The starting design was a 78-residue minibinder of three helices, set against an HxlR family transcriptional regulator from Actinomycetes.

Target: MSDYDVFLADCPARTTLEVVGHTWSVVVVVALGNGPLRYGELLDRIGGISNKMLTQTLARLRGNGLLTSADGWHELTGLGRSLLAPVRALAAWAEEHTGELLDARREGQDAQAVGSRGRAGAG

Starting binder: SMTKEEMERLVKQLQRELEELIREAEEKDYDPVIIRIMRAYAVRLAEFQNTGGPPEVLKRLAAKIRRLLRFVREELAQ

Predicted complex (target, then binder):
């Protein structure tokens, strides 16, 4: 009667906080979103990730039950797949609002630059 | 229009630029909100690779990423 409660209690909210706080973990999860990949494929697809970083990221995801590895293939578990929607939503929000954030910061910088250009020694 | 191979090269190049700049930004204790936005774009690039989307989607995404990279590079140079 409580099977769903057990899955919910073990599950994505706590792991989401841990995964989101680690460099490249969410990128690897997304890369595995369409099915299993080999180590070399992940390394090739994720530009800029080092061997050390990818190895550590895979170990962390495996240790949290988010992927399994067998015969050189890495694949998301059901729990790992449950992270795809929240990770994608956060990325979409960031993309949608980046322009507003940069515009606001540039406006503040332009105000400071006008004062700087005056060279008033305003220290 | 871009070939599939050209798109793959562009995605990898943008991922490398994001990674390099994220590392520099972290070393300099740059704004963690902006660093998180850079990581969100790395996620978007990985998603594009999975879907194999059309060149116009990648071109728009690349323009947004390049704008962000330019902004951060200018701030870090100060």
């Amino acid at each position: 009667m409580s099977d769903y409660d057990v899955f919910l209690a073990d599950c994505p909210a706590r792991t989401t906080l841990e995964v989101v706080g680690h460099t490249w973990s969410v990128v690897v999860v997304v890369a595995l979103g369409n099915g299993p990949l080999r180590y070399g494929e992940l390394l090739d697809r994720i530009g800029g990730i080092s061997n050390k970083m990818l190895t550590q990221t895979l170990a962390r995801l495996r240790g949290n039950g988010l992927l399994t590895s067998a015969d050189g293939w890495h694949e998301l578990t059901g729990l790992g797949r449950s992270l795809l929607a929240p990770v994608r939503a956060l990325a979409a929000w960031a993309e949608e609002h980046t322009g507003e954030l940069l515009d606001a910061r540039r406006e503040g910088q332009d105000a400071q630059a006008v004062g700087s250009r005056g060279r008033a020694g305003a220290g | 229009s871009m070939t599939k191979e050209e798109m793959e090269r562009l995605v990898k190049q943008l991922q490398r630029e994001l990674e390099e700049l994220i590392r520099e930004a972290e070393e300099k204790d740059y704004d963690p909100v902006i660093i998180r936005i850079m990581r969100a774009y790395a996620v978007r690039l990985a998603e594009f690779q999975n879907t194999g989307g059309p060149p116009e989607v990648l071109k728009r995404l690349a323009a947004k990423i390049r704008r962000l990279l330019r902004f951060v590079r200018e701030e870090l140079a100060q």

The binder's second helix ran through the middle of the interface, with its Val43 nestled among target Val26, Val27, Val30, Val87 and Ala91. The first helix lay beside target Trp24 and Asp44 to Gly47, and the third followed the target helix from Glu95 to Gln109. All structures and effects on binding here were computed predictions, not measurements. Each variant was built on, and compared with, the best binder so far, called the reference.

The first variant combined two swaps, Glu26→Asp and Phe71→Tyr. Binder Glu26 had grazed target Thr23, while Phe71 rested on target Leu102, Arg105 and Arg106. The result was a loss of predicted affinity. No reliable bound arrangement emerged, so contacts could not explain it, and the starting design remained the reference.

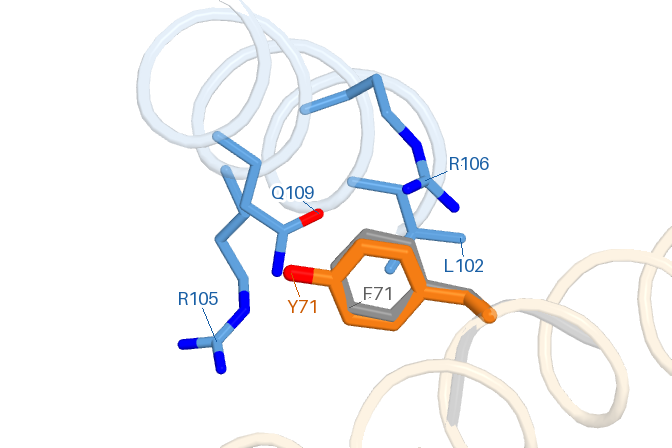
Phe71→Tyr laid onto the earlier design's pose, with the old side chain gray, the new one orange, and target Leu102, Arg105, Arg106 and Gln109 blue. Here and below, any dashes link polar atoms that lie close in one sampled model; some don't hold up in repeat predictions, and the text doesn't count them.

Ala40→Leu and Arg44→Ser changed two central-helix residues that touched target Ala91, the arginine also forming a salt bridge with target Glu95. When these swaps were introduced, predicted binding became far tighter, and both were carried forward. Leu40 reached target Leu90, Ala91 and Ala94, and Ser44 hydrogen-bonded to Glu95, although binder Lys64 lost its salt bridge to that residue. Leucine probably covered nonpolar surface that alanine had left open, but the two contributions could not be separated.

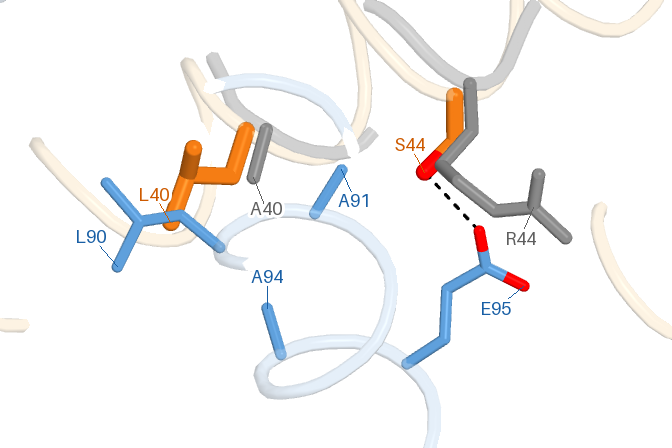
Ala40→Leu and Arg44→Ser beside target Leu90, Ala91, Ala94 and Glu95.

Asp31→Ile replaced a binder loop residue that formed a salt bridge with target Arg105. Compared with the reference, this variant showed a large loss of predicted affinity and was dropped. It could not be placed on the target with confidence. Isoleucine cannot pair with a positive charge, and it may also have suited the loop poorly.

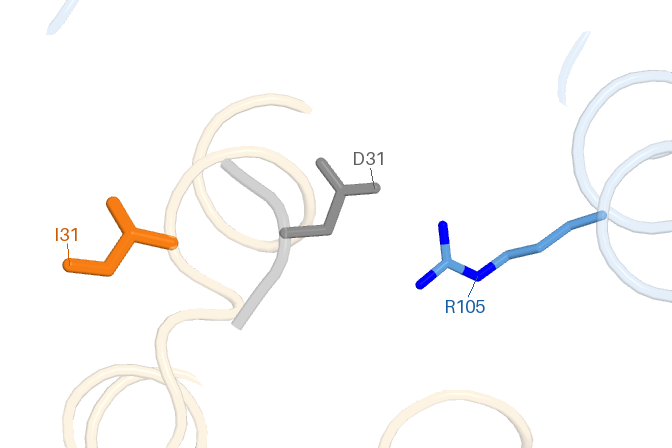
Asp31→Ile laid onto the earlier design's pose, beside target Arg105.

Leu40→Gly and Ala46→Tyr came together. The leucine had covered target Leu90, Ala91 and Ala94, and the alanine had touched target Val30. Against the reference, the pair sharply lowered predicted affinity and gave no dependable pose. Glycine removes side-chain packing and tends to destabilize helices, while tyrosine may have been too bulky, so either could have been responsible.

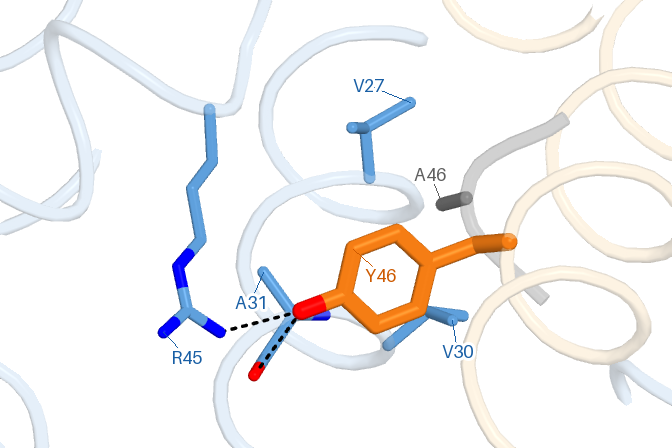
Ala46→Tyr beside target Val27, Val30, Ala31 and Arg45.

Phe71→Tyr was then tried alone, at the ring lying on target Leu102, Arg105 and Arg106. Predicted affinity came out about level, and phenylalanine stayed. Tyrosine kept the Leu102 and Arg106 contacts and exchanged packing on Arg105 for a hydrogen bond, apparently an even trade. This cast suspicion on Glu26→Asp in the first variant, though the reference had since changed.

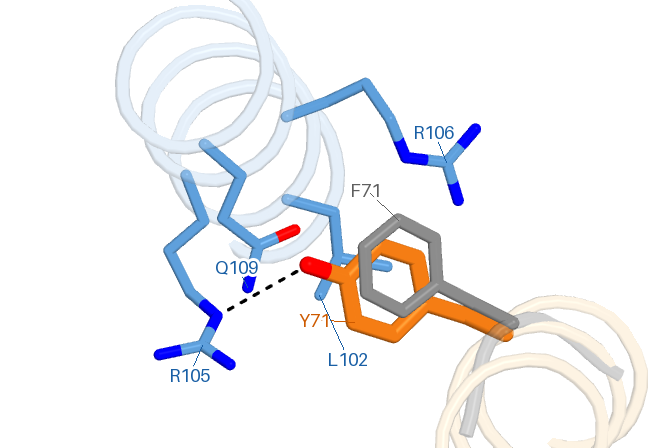
Phe71→Tyr beside target Leu102, Arg105, Arg106 and Gln109.

Arg16→His and Ser44→Arg altered a contact with target Gly47 and Gly48 and the hydrogen bond to target Glu95, respectively. With both introduced, modelled binding loosened. His16 reached only Gly47. Arg44 regained its salt bridge to Glu95, as did binder Lys64, but binder Tyr41 lost a hydrogen bond to the backbone of target Ala94. Extra salt bridges were evidently no guarantee of improvement, although neither swap could be singled out.

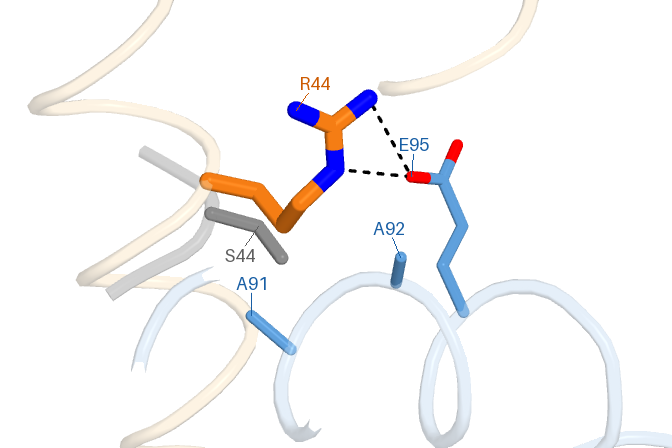
Ser44→Arg beside target Ala91, Ala92 and Glu95.

Asn50→Ala was paired with Phe71→Tyr. Binder Asn50 had hydrogen-bonded to target Arg45, Asn34 and the Val30 backbone, while Phe71 lay on the patch around target Leu102. Relative to the reference, this binder showed a steep drop in computed affinity. Ala50 kept only the bond from its own backbone to Asn34, and Tyr71 again bonded to target Arg105. Since the tyrosine alone had been neutral, the missing asparagine amide was the likely cause.

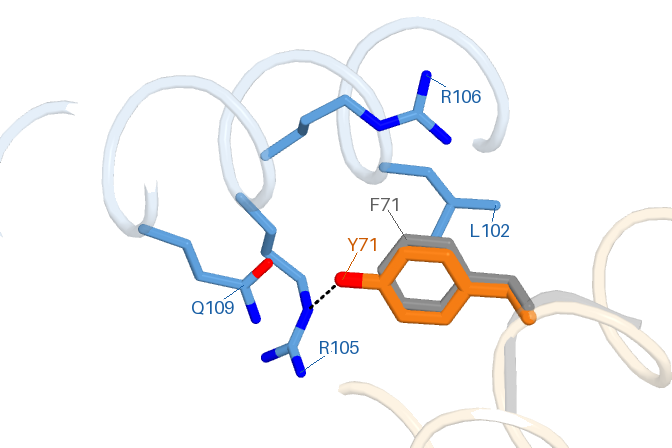
Phe71→Tyr with target Leu102, Arg105, Arg106 and Gln109.

Ala46→Val enlarged a side chain that touched target Val30. With the reference as baseline, it raised predicted affinity and was carried forward. Valine touched both Val30 and Ala31 of the target, suggesting that its two extra methyl groups filled a small hydrophobic gap where the earlier tyrosine may not have fitted.

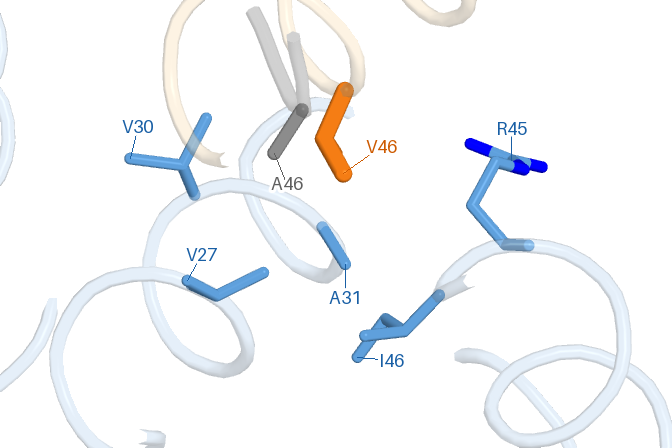
Ala46→Val among target Val27, Val30, Ala31, Arg45 and Ile46.

Ser44→Ala removed the hydroxyl that bonded to target Glu95. The variant lost predicted affinity, so serine stayed. Alanine made no consistent contact with the target, which suggested that serine offered a useful hydrogen bond as well as small size.

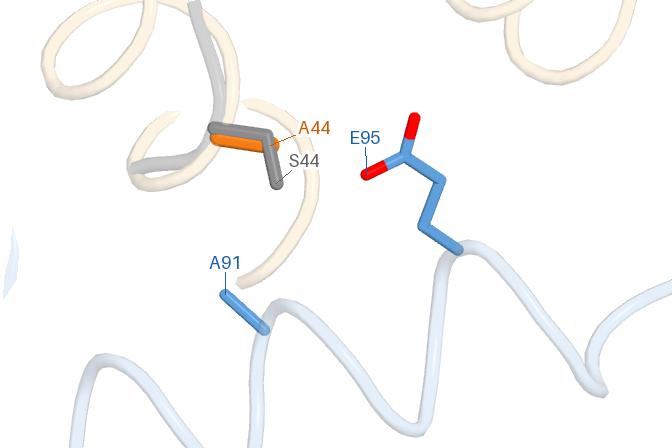
Ser44→Ala beside target Ala91 and Glu95.

Glu19→Lys and Asn50→Ser followed. The glutamate had leaned on target Trp24 and Gly48, and the asparagine had linked target Val30, Asn34 and Arg45. Introducing them made predicted binding far looser. Lys19 kept both contacts and added a hydrogen bond to the Gly48 backbone, whereas Ser50 only brushed Asn34 and Arg45. Serine was probably too short to sustain the network, though the charge reversal may also have mattered.

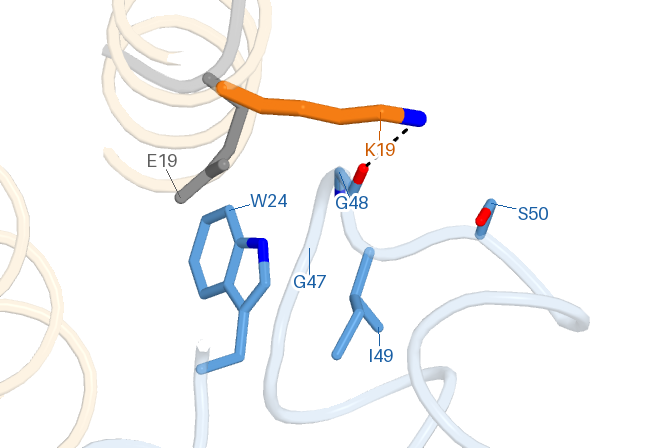
Glu19→Lys beside target Trp24 and Gly47 to Ser50.

Tyr41→Phe was combined with Leu68→Val. The tyrosine had lain on target Glu95 and Thr98, hydrogen-bonding to Thr98 and the Ala94 backbone, and the leucine had touched target Leu102. Compared with the reference, expected affinity was essentially unchanged, and the pair was not kept. Phe41 held its packing without the hydrogen bonds, while Val68 scarcely reached the target. Either both swaps mattered little or their effects cancelled.

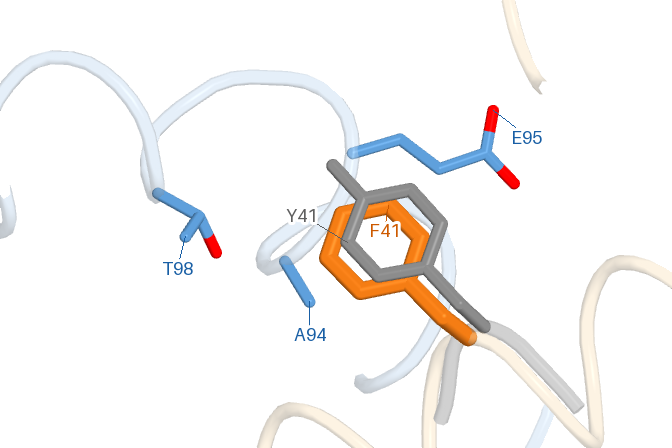
Tyr41→Phe beside target Ala94, Glu95 and Thr98.

The next variant joined Glu19→Ala, at the contact with target Trp24 and Gly48, to Tyr41→Phe, at the ring bonded to target Ala94 and Thr98. Together they lifted predicted affinity above the baseline, and this became the reference. Ala19 retained both neighbours, Phe41 packed against target Ala94, Glu95 and Thr98, and binder Ile37 also met Thr98. Shedding polar groups may have lowered the cost of displacing water, but neither swap was tested alone.

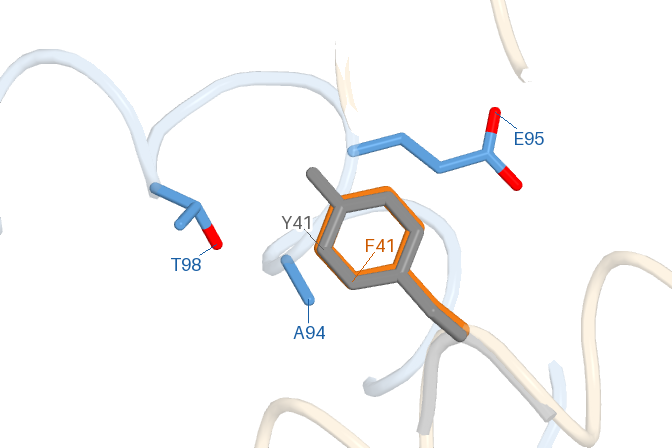
Tyr41→Phe with target Ala94, Glu95 and Thr98.

Arg67→Lys changed a third-helix residue that bonded to the backbone of target Gly99 and formed a salt bridge with target Asp103. Predicted affinity was on a par with the reference, and arginine stayed. Lysine kept the salt bridge and touched target Leu102 instead of Gly99, apparently an adequate substitute.

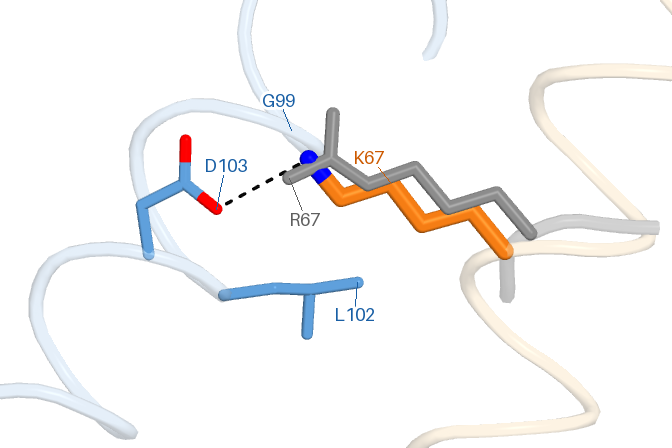
Arg67→Lys beside target Gly99, Leu102 and Asp103.

Ala42→Arg and Leu61→Val replaced an alanine that skimmed target Val27 and a leucine resting on target Glu95. Once they were introduced, modelled binding was much weaker. Arg42 reached target Trp24 and the backbones of Ile46 and Gly47, but binder Lys12, Gln15 and Arg39 each lost a hydrogen bond to the target backbone, and Val61 hardly met Glu95. The long arginine may have displaced its neighbours, and the shorter valine may have added to the cost.

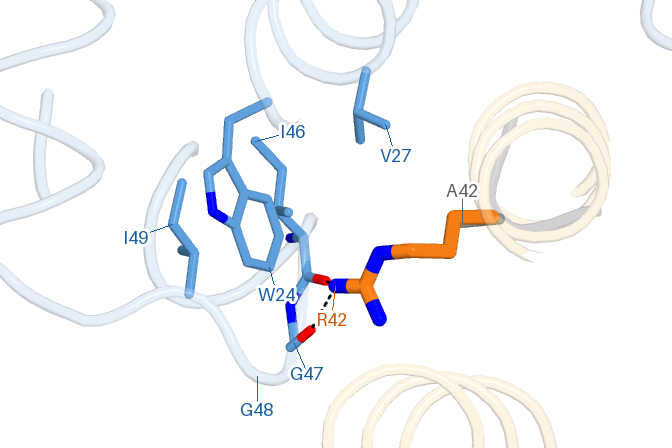
Ala42→Arg beside target Trp24, Val27 and Ile46 to Ile49.

Val43→Ile and Phe71→Leu altered the residue seated in the target's valine cluster and the ring on target Leu102, Arg105 and Arg106. This binder showed lower predicted affinity than the reference. Ile43 kept the same partners as valine, while Leu71 made only glancing contact with Leu102 and Arg105. Losing the broad ring was a plausible cause, though crowding by isoleucine could not be excluded.

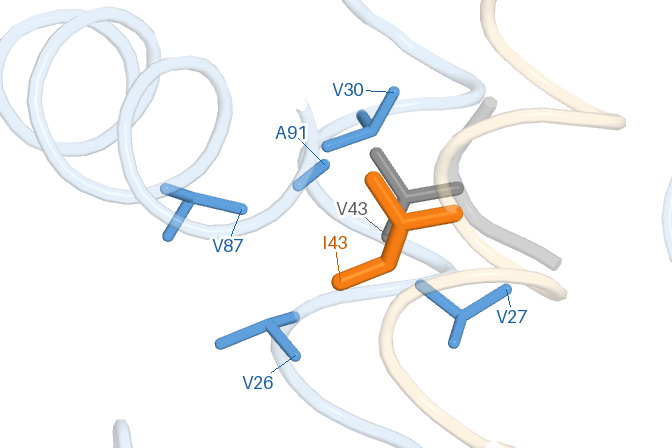
Val43→Ile among target Val26, Val27, Val30, Val87 and Ala91.

Phe41→Ile replaced the ring spanning target Ala94, Glu95 and Thr98. Against the reference, it reduced computed affinity. Isoleucine kept Ala94 and Glu95 but missed Thr98, so the reach of an aromatic ring seemed to matter beyond hydrophobicity alone.

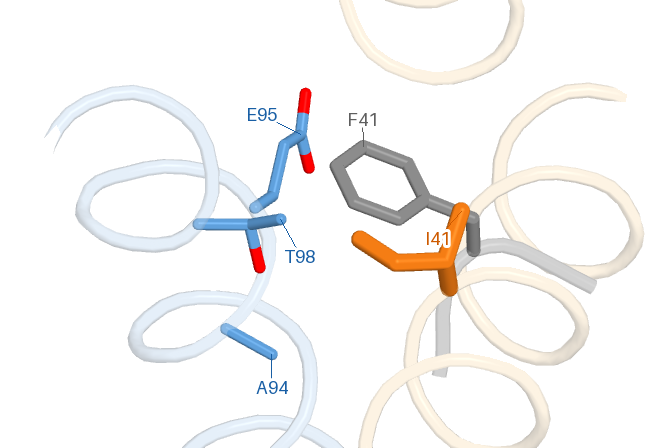
Phe41→Ile beside target Ala94, Glu95 and Thr98.

Arg16→Leu and Arg67→Leu removed two positive charges, the first barely meeting target Gly47 and the second engaging target Gly99 and Asp103. The variant roughly matched the reference in predicted affinity and was not adopted. Leu16 only brushed target Gly47 and Gly48, and Leu67 grazed target Leu102. The salt bridge to Asp103 therefore seemed to add little, as is common for charge pairs open to water.

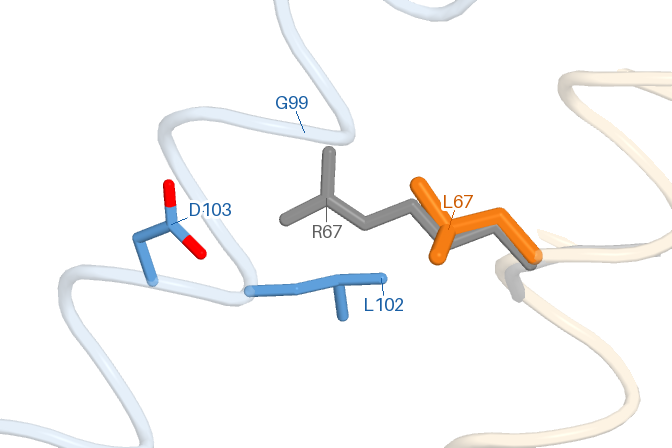
Arg67→Leu beside target Gly99, Leu102 and Asp103.

Ala19→Lys and Phe71→Ser changed the contact with target Trp24 and Gly48 and the ring over target Leu102, Arg105 and Arg106. With these in place, predicted binding loosened. Lys19 kept only Gly48, Ser71 kept only Leu102, and binder Glu75 lost its hydrogen bond to target Gln109. Reduced packing at either site could have accounted for the result.

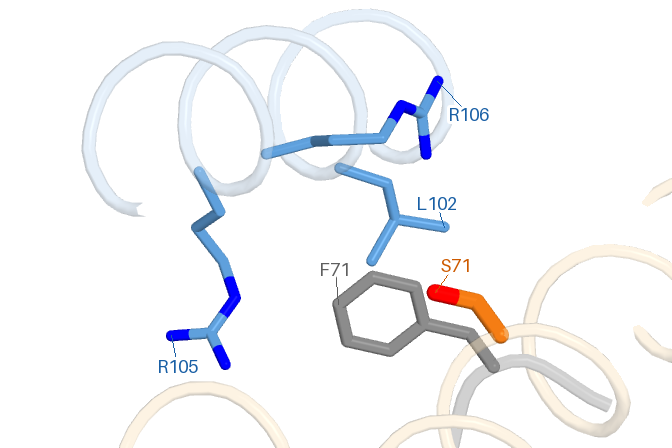
Phe71→Ser beside target Leu102, Arg105 and Arg106.

The best design overall carried Glu19→Ala, Ala40→Leu, Tyr41→Phe, Arg44→Ser and Ala46→Val. Its interface was confidently modelled, and its predicted binding was far better than that of the start.

Final binder: SMTKEEMERLVKQLQRELAELIREAEEKDYDPVIIRIMRLFAVSLVEFQNTGGPPEVLKRLAAKIRRLLRFVREELAQ

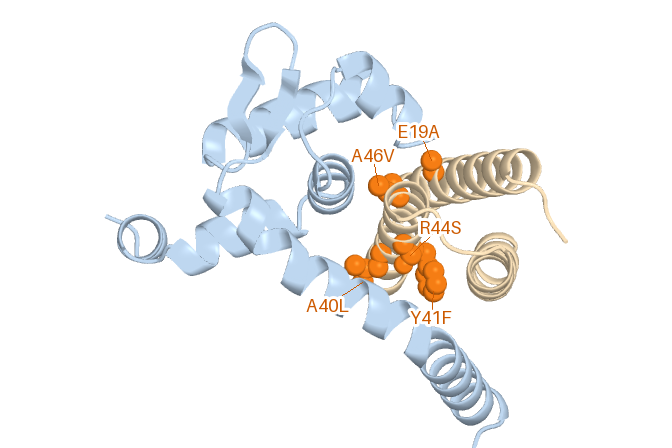
The whole final complex, with the target pale blue, the binder pale orange and the side chains that differ from the start as orange spheres.

Against this target, the predictions favored a central helix with closely fitted nonpolar side chains: leucine at binder position 40 against target Leu90, Ala91 and Ala94, an aromatic ring at 41 reaching target Thr98, and valines at 43 and 46 around target Val30. They also favored specific polar partners, namely binder Ser44 for target Glu95, binder Asn50 for target Arg45 and the Val30 backbone, and binder Asp31 for target Arg105. On the binder's flanking helices, phenylalanine or tyrosine served at 71 and alanine sufficed at 19, while 16 and 67 tolerated losing their charge.

The predictions disfavored a hydrophobic replacement for binder Asp31, removal of the hydroxyl at 44 and loss of the ring at 41. On the less direct evidence of paired swaps, they also argued against shortening Asn50, losing the ring at 71, glycine at 40, lysine at 19, and bulky side chains at 42 or 46.